# A nanobody against a Leptospira PilZ domain protein

The target is a PilZ domain-containing protein from Leptospira, possibly a single domain of it. The site of interest comprises a lysine- and arginine-rich loop and a C-terminal helix bearing aromatic side chains.

Target sequence: MVNANSLFRDSFEYGDPSLQKRKNARIKVTLGAEISIKGKQEKHPVTILDIGTGGVALNSRTTMFEGDRIHLHMRINGKNLILETKIIRSSGKKVNGIFVGITDKHRIEIQEFIHGKFFGKEKKSN

Starting nanobody: QLQLVESGGGLVQPGGSLRLSCEASGFTISDYITGWYRQAPGKQRELVAYIFEDGQAGYADSVKGRFTISRDNAKNTVYLQMNSLRPEDTAIYYCAKMQNISDSRLAEYWGKGTPVTVSS

Here is the predicted structure of the unmutated complex.
Amino acid sequence: MVNANSLFRDSFEYGDPSLQKRKNARIKVTLGAEISIKGKQEKHPVTILDIGTGGVALNSRTTMFEGDRIHLHMRINGKNLILETKIIRSSGKKVNGIFVGITDKHRIEIQEFIHGKFFGKEKKSN
Amino acid sequence: QLQLVESGGGLVQPGGSLRLSCEASGFTISDYITGWYRQAPGKQRELVAYIFEDGQAGYADSVKGRFTISRDNAKNTVYLQMNSLRPEDTAIYYCAKMQNISDSRLAEYWGKGTPVTVSS
């Protein structure tokens, strides 16, 4: 007789969304930003709801679909960043995306922004 | 159920060293930002150090160069190596899970803490 627990366990592990998730942790924020859809010049306002070095969650009135490529235009630490972002989930106005091809420079900028949220914004003297 | 258990605190002389441990259960520490907070008597709890999922670390200016956060994923444990300890490091130290942090809440979960006293 086949072990029912073995089949049940395989089904759970295979279908468990948490086991498929490998992303950087994110911090919650409320940060105004803009997006542009790849290939178009028009910018649309969004709110960044959380951010990490791997991606963002956005509140957007502009409809975006899973698989879309956008440019996220944001200002952090007094610097303008433009990050290519792939949409991986969209539900209502909440949109989740991952950064595509993020550079070390931009990753460091995001890490410094997160550091500032943890310890308050710091400007290096001298 | 999530649980964080700190240990390794104690009494130490100025200039001494301690290593704190934090064993986590109910979640995998490498999936989250984790870190250490401290609360001195009569003061607010403050962040001391954190470690990203990819192993990069950040420190409060007051401890930079003296404290090192590290992680053993196989033991699901976070460490804080504290060197060159000073009386102002006296506090209860708390381990924390830090994903989903707002400006008014820096940590989601933390343990009961382990006391550290630095006194001659």
């Amino acid at each position: 007789m086949v072990n029912a627990n073995s089949l049940f366990r395989d089904s759970f592990e295979y279908g468990d969304p948490s086991l498929q998730k490998r992303k950087n942790a994110r911090i919650k924020v409320t940060l105004g930003a803009e997006i542009s859809i790849k290939g178009k010049q028009e910018k649309h306002p969004v709110t960044i709801l959380d951010i990490g070095t791997g991606g963002v969650a956005l509140n957007s009135r502009t409809t975006m679909f899973e698989g879309d490529r956008i440019h996220l235009h944001m200002r952090i630490n007094g610097k303008n960043l433009i990050l290519e972002t792939k949409i991986i989930r969209s539900s209502g106005k909440k949109v989740n995306g991952i950064f595509v091809g993020i550079t070390d420079k931009h990753r460091i900028e995001i890490q410094e922004f997160i550091h500032g949220k943890f310890f308050g914004k710091e400007k290096k003297s001298n | 159920q999530l649980q964080l258990v700190e240990s390794g605190g104690g009494l130490v002389q100025p200039g001494g060293s301690l290593r704190l441990s934090c064993e986590a259960s109910g979640f995998t520490i490498s999936d989250y930002i984790t870190g250490w907070y401290r609360q001195a008597p009569g003061k607010q709890r403050e962040l001391v150090a954190y470690i990203f999922e990819d192993g990069q670390a950040g420190y409060a200016d007051s401890v930079k160069g003296r404290f090192t956060i590290s992680r053993d994923n196989a033991k699901n444990t976070v460490y804080l190596q504290m060197n060159s300890l000073r009386p102002e490091d006296t506090a209860i130290y708390y381990c924390a899970k830090m994903q989903n942090i707002s400006d008014s809440r820096l940590a989601e979960y933390w343990g009961k803490g382990t006391p550290v006293t630095v006194s001659s």

All structures and outcomes here are computed rather than measured. Numbering runs sequentially along each chain and follows no antibody scheme. Every edit is on the nanobody, and each mutant is compared with the working design, the best so far.

## CDR2 and CDR3

We begin with F52Y and Q56W in CDR2, plus M98I and D103H in CDR3. The starting nanobody has no reliable placement on the target, so the old residues have no contacts to assign. Our calculations indicate that these edits disfavor complex formation. The mutant cannot be placed either, leaving no structural explanation.

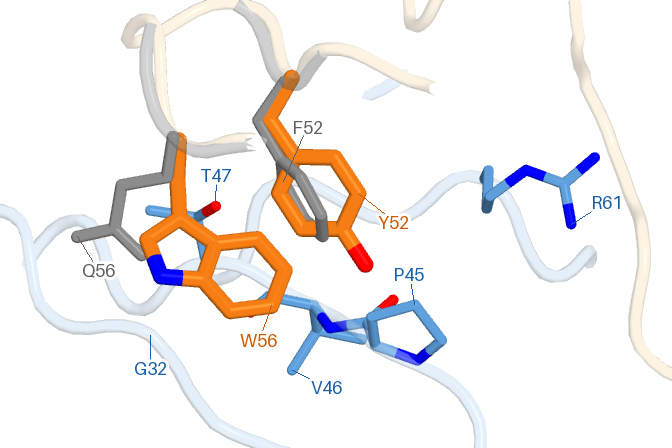
F52Y and Q56W are shown with old side chains gray, new ones orange, and target G32, P45, V46, T47 and R61 blue. Throughout, dashed lines are the polar contacts of just the one model drawn; a bond that most other predictions lack is treated as absent in the text.

R105P changes a CDR3 arginine, again with no assignable partners. The predicted verdict is an improved binder, and this becomes the working design. A defined complex appears, with P105 against target I27, K117 and F118. Proline plausibly helps by removing a positive charge near a basic site, stiffening CDR3 and offering a compact nonpolar ring.

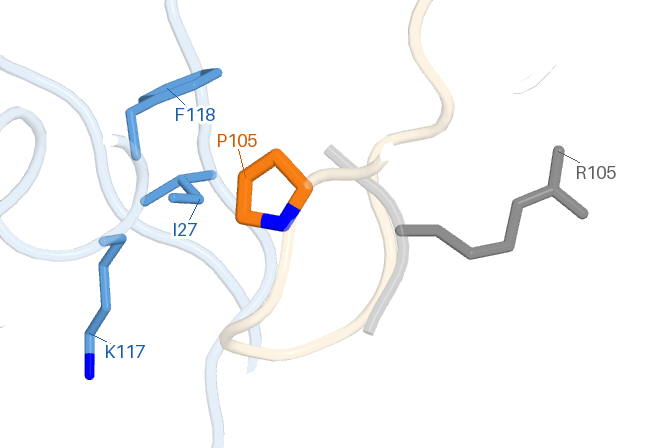
R105P is shown with target I27, K117 and F118.

F52L and Q56N shrink two CDR2 residues: F52 rests on target A25, R26, I114 and F118, and Q56 on target A25. Predicted engagement fades sharply, and we keep the working design. No dependable pose remains. The phenyl ring may be needed to bridge loop and helix in this background, though the edits are not separated.

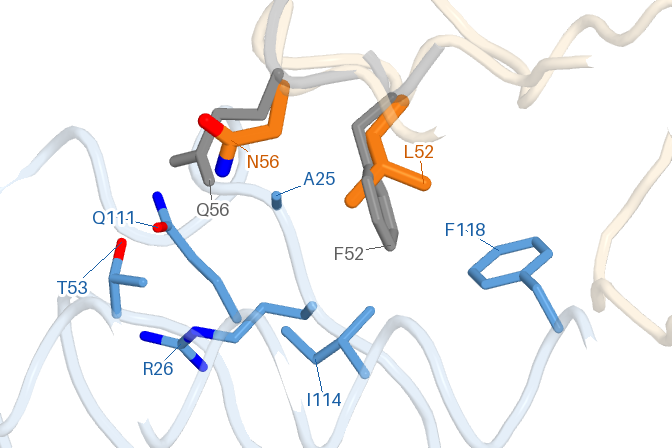
F52L and Q56N are overlaid near target A25, R26, I114 and F118.

D103N neutralizes an aspartate that forms a salt bridge with target K117, hydrogen-bonds to the target backbone at K28 and T30, and leans on target V29. The computed effect on binding is detrimental, and the placement becomes uncertain. Asparagine has nearly the same shape, so the charge probably matters in this arrangement.

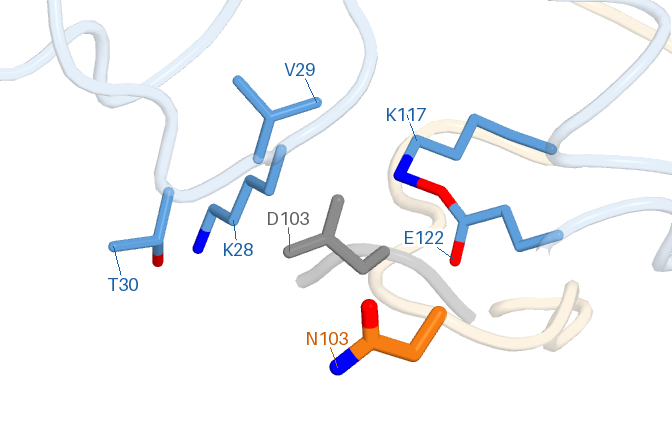
D103N is shown with target K28, V29, T30 and K117.

Y50D and P105L replace the tyrosine lying on target F118 and F119 and the proline against target I27, K117 and F118. The calculations strongly disfavor this complex and give no trustworthy pose. A carboxylate beside phenylalanines should be costly, and leucine lacks proline's rigidity; either could be responsible.

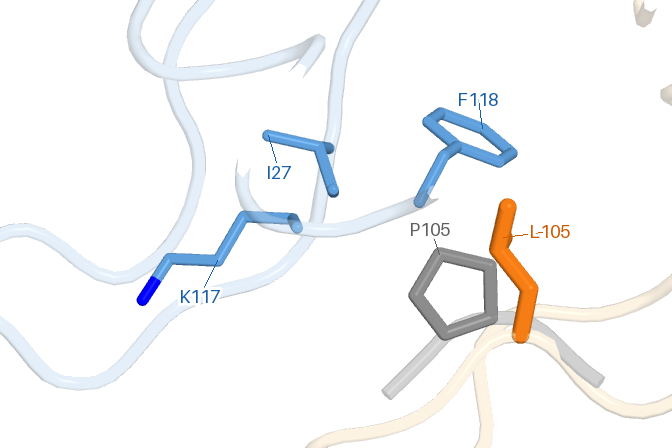
P105L is overlaid near target I27, K117 and F118.

## CDR3 along the target's basic loop

N100T alters a residue that hydrogen-bonds to the target backbone at R26 and K28 and lies against that lysine. The model's verdict is an impaired binder. The nanobody adopts a different pose, with a backbone-to-backbone hydrogen bond from T100 to target R26. Asparagine seems better suited to the loop as it sits in this background.

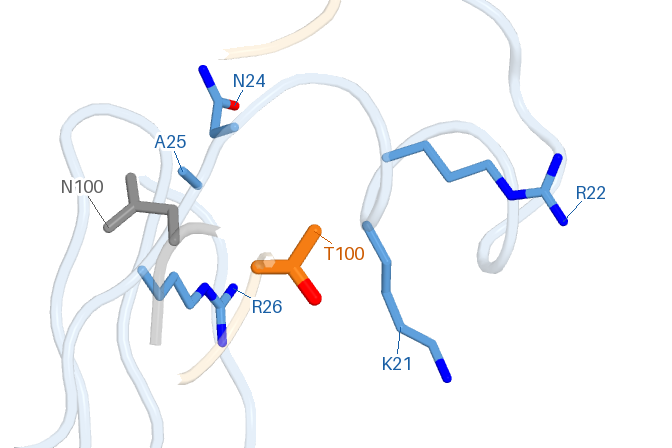
N100T is overlaid near target R22, N24, A25 and R26.

I101T changes an isoleucine that only grazes target K28. Predicted engagement intensifies, so I101T joins R105P in the working design. T101 still only grazes that lysine. Nearby, binder S102 trades a hydrogen bond to target T30 for contact with target V29, while binder D103 loses its backbone bond to target K28 and its contact with target V29. These changes do not readily explain the gain.

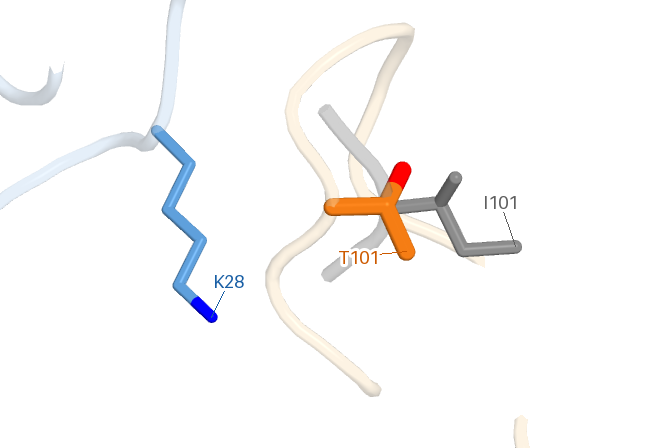
I101T is shown beside target K28.

Next, N100T comes with S102P. Binder N100 bonds to the target backbone at R26 and K28 and touches target I27, while binder S102 rests on target V29. The predicted effect on binding is severely detrimental, with no reliable pose. Changing the hydrogen-bonding residue while constraining the nearby backbone may be more than this version of CDR3 tolerates.

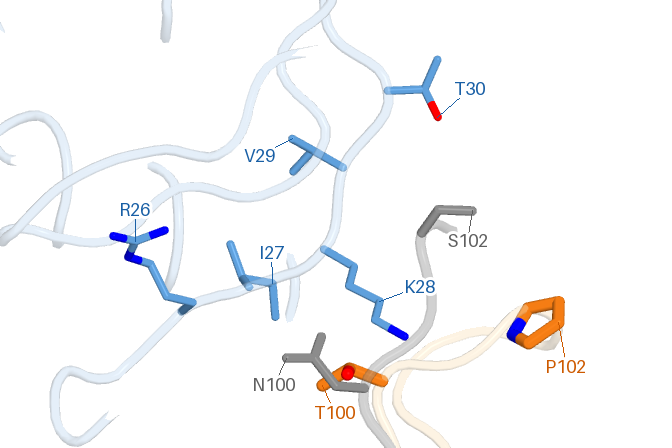
N100T and S102P are overlaid along target R26 through T30.

## CDR1 and the neighboring loops

D31G, F52E, D54W and S102Q span all three CDRs. Binder D31 has no stable partner, F52 meets target A25, I114 and F118, and S102 meets target V29. Binder D54 lies along target K23 to A25, bonding to the alanine's backbone. Our calculations indicate that the set strongly disfavors complex formation, and the pose is unresolved. A charge in the nonpolar contact at 52 and a bulky ring at 54 are both suspects.

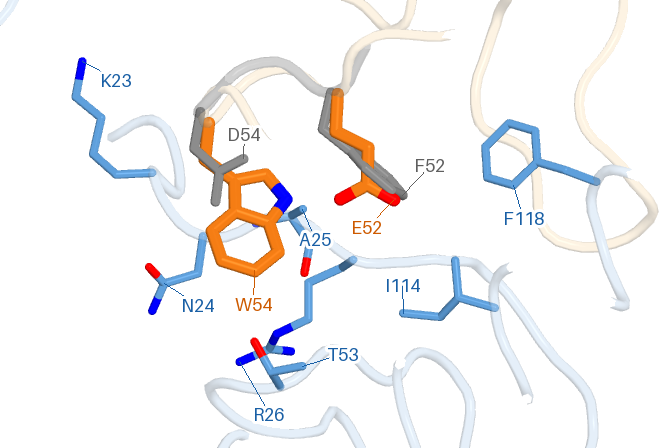
D54W and F52E are overlaid near target K23, N24, A25, I114 and F118.

T28E and G58Y affect the periphery, where binder T28 makes no lasting contact and G58 just brushes target F119. The predicted verdict is a greatly impaired binder, with no credible placement. Tyrosine might crowd the helix, but such sparse contacts settle little.

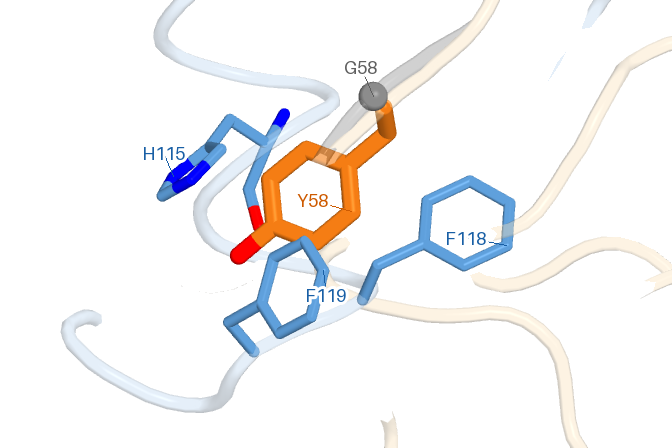
G58Y is overlaid near target H115, F118 and F119.

D31P and N100Q change the unengaged CDR1 aspartate and the asparagine bonded to the target backbone at R26 and K28. Modelled engagement falls steeply, and no clear pose survives. Glutamine may overreach those backbone partners, or proline may distort CDR1.

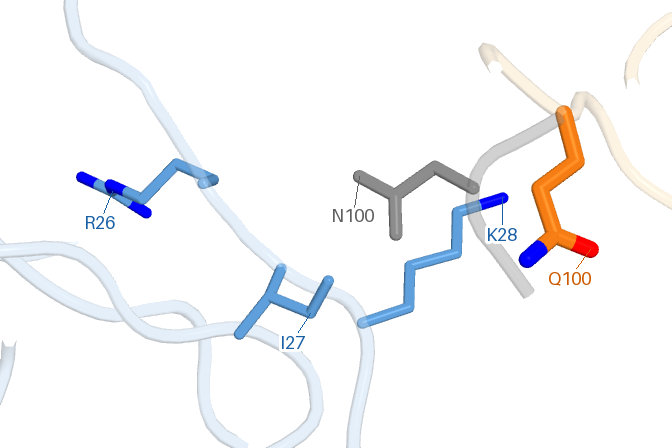
N100Q is overlaid near target R26, I27 and K28.

## Around the target's aromatic helix

F52L, Q56N, N100T and S104G now come together. Beforehand, F52 contacts target A25, I114 and F118, and N100 holds target R26 to K28. Q56 skims target A25, T53 and Q111, and S104 skims target K117. The computed effect on binding is favorable, and all four enter the working design.

The pose shifts. L52 sits on target A25 and F118, and T100 touches target I27 and bonds to the backbone of target K28. N56 grazes target Q111, G104 has no stable partner, and binder S102 loses its packing against target V29. Three of these edits fared poorly earlier, so context evidently matters. Glycine may let CDR3 settle around the smaller side chains, but no mutant isolates it.

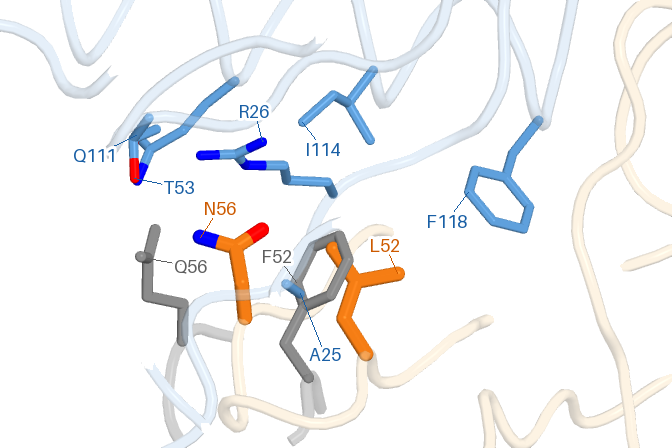
F52L and Q56N are shown with target A25, Q111, I114 and F118.

Y50F, Q99V, T101Y and P105W follow. Y50 lies on target H115, F118 and F119, Q99 has no regular partner, T101 brushes target K28, and P105 meets target K117 and F118. The calculations strongly disfavor this complex. In a shifted pose, F50 keeps the tyrosine's partners and V99 stays unengaged. Target K117 gains a backbone hydrogen bond with binder Y101 and contact with binder T100, while W105 retains only target F118. The large CDR3 rings may displace the loop, though the lost hydroxyl could also matter.

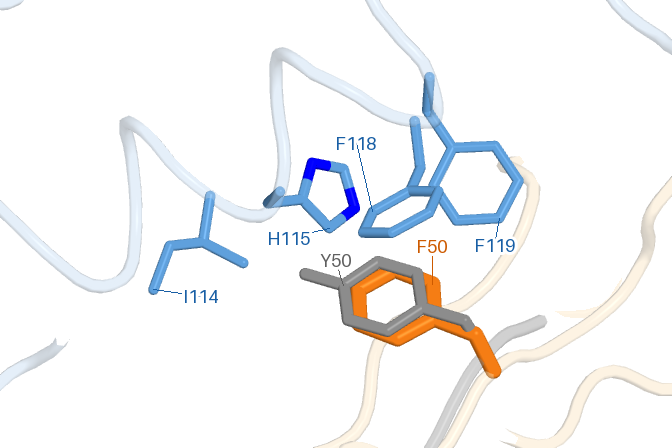
Y50F is shown with target I114, H115, F118 and F119.

Y50H alone changes that same tyrosine on target H115, F118 and F119. The predicted verdict is an impaired binder. The pose moves, and H50 keeps both phenylalanines but loses target H115. A smaller, more polar ring probably covers this helix face less well.

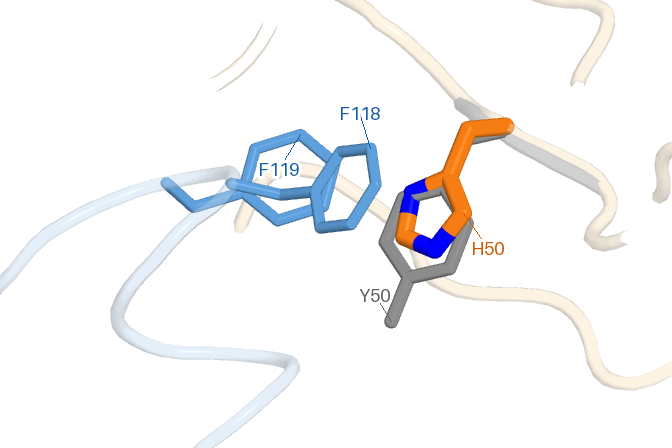
Y50H is overlaid near target F118 and F119.

## CDR3 between loop and helix

S102P and D103N replace a serine that now only skims target K28, V29 and T30 and an aspartate that no longer has a stable contact. Predicted engagement strengthens, and both edits join the working design. The contacts are essentially unchanged and do not explain why. Proline may preorganize this version of CDR3, and with the salt bridge already gone, neutralizing position 103 presumably no longer carries its earlier cost.

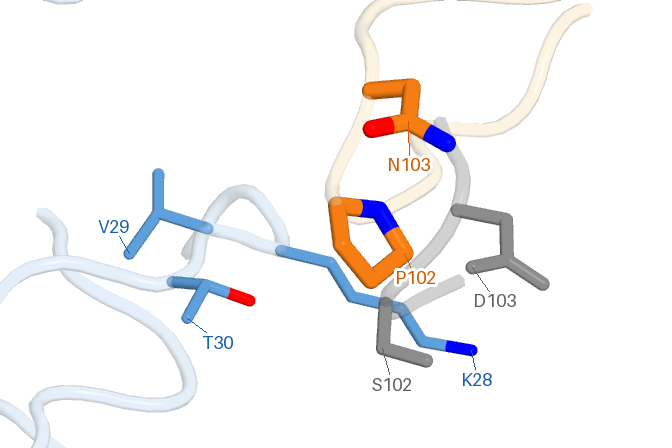
S102P and D103N are shown with target K28, V29 and T30.

T100W enlarges a threonine that nestles against target I27 and F118 and bonds to the backbone of target K28. The modelled effect on binding is strongly detrimental. The pose shifts, W100 contacts target I27, K28, K117 and F118, and binder Y50 gains a hydrogen bond to target H115. The added contact apparently cannot make up for the displacement and the lost backbone bond.

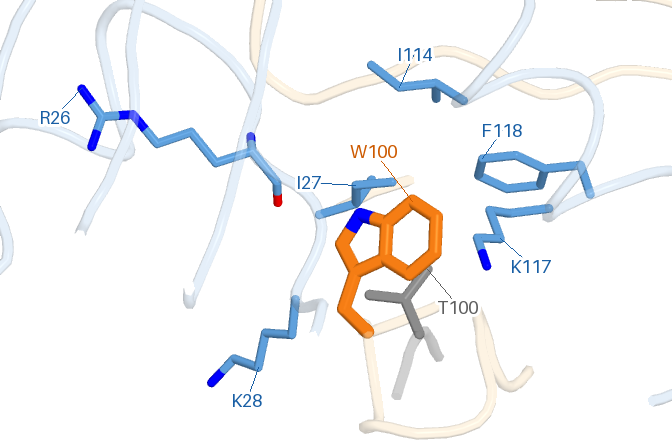
T100W is shown with target I27, K28, K117 and F118.

T100L and P102A replace that same hydrogen-bonded threonine and the proline skimming target K28 to T30. Our calculations indicate that the pair strongly disfavors complex formation. In a shifted pose, L100 touches target I27, K117 and F118 without the backbone bond, and A102 grazes only target K28. Binder Y59 also loses its backbone hydrogen bond to target H115. As with tryptophan, a larger nonpolar residue seems ill suited to position 100, although removing the proline may contribute.

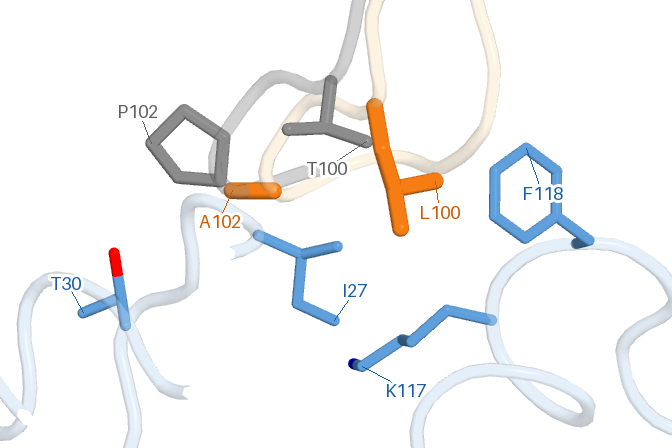
T100L and P102A are overlaid near target I27, T30, K117 and F118.

## The whole interface

The best design carries F52L, Q56N, N100T, I101T, S102P, D103N, S104G and R105P. It is predicted to bind far better than the start, with a confidently modelled interface.

Final sequence: QLQLVESGGGLVQPGGSLRLSCEASGFTISDYITGWYRQAPGKQRELVAYILEDGNAGYADSVKGRFTISRDNAKNTVYLQMNSLRPEDTAIYYCAKMQTTPNGPLAEYWGKGTPVTVSS

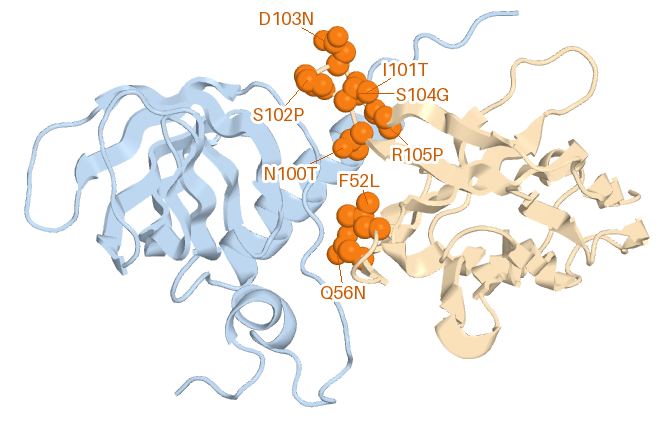
The final complex has the target pale blue, the binder pale orange, and side chains that differ from the start as orange spheres.

The predictions favor a nonpolar cradle for the target's helix. Binder I33, L47, Y50, L52, M98, T100 and P105 surround target F118, while binder L47, Y50 and A60 cover target F119. Binder Y50 also reaches target H115, with which Y59 makes a backbone hydrogen bond. The preferred side chains are tyrosine at 50, a hydrophobe at 52 and proline at 105.

Along the target's loop, they favor short polar residues that bond to backbone: binder D54 to target A25, and T100, or asparagine in the earlier pose, to target K28. Binder positions 101 to 104 end up touching little and may matter mainly for the shape of CDR3.

The predictions argue against bulky hydrophobes at 100 and histidine at 50. Less certainly, since the edits came in groups, they also argue against acids at 50 or 52 and large rings at 54, 58, 101 or 105. These preferences depend on context, so an edit disfavored in one pose can be worth revisiting once its neighbors change.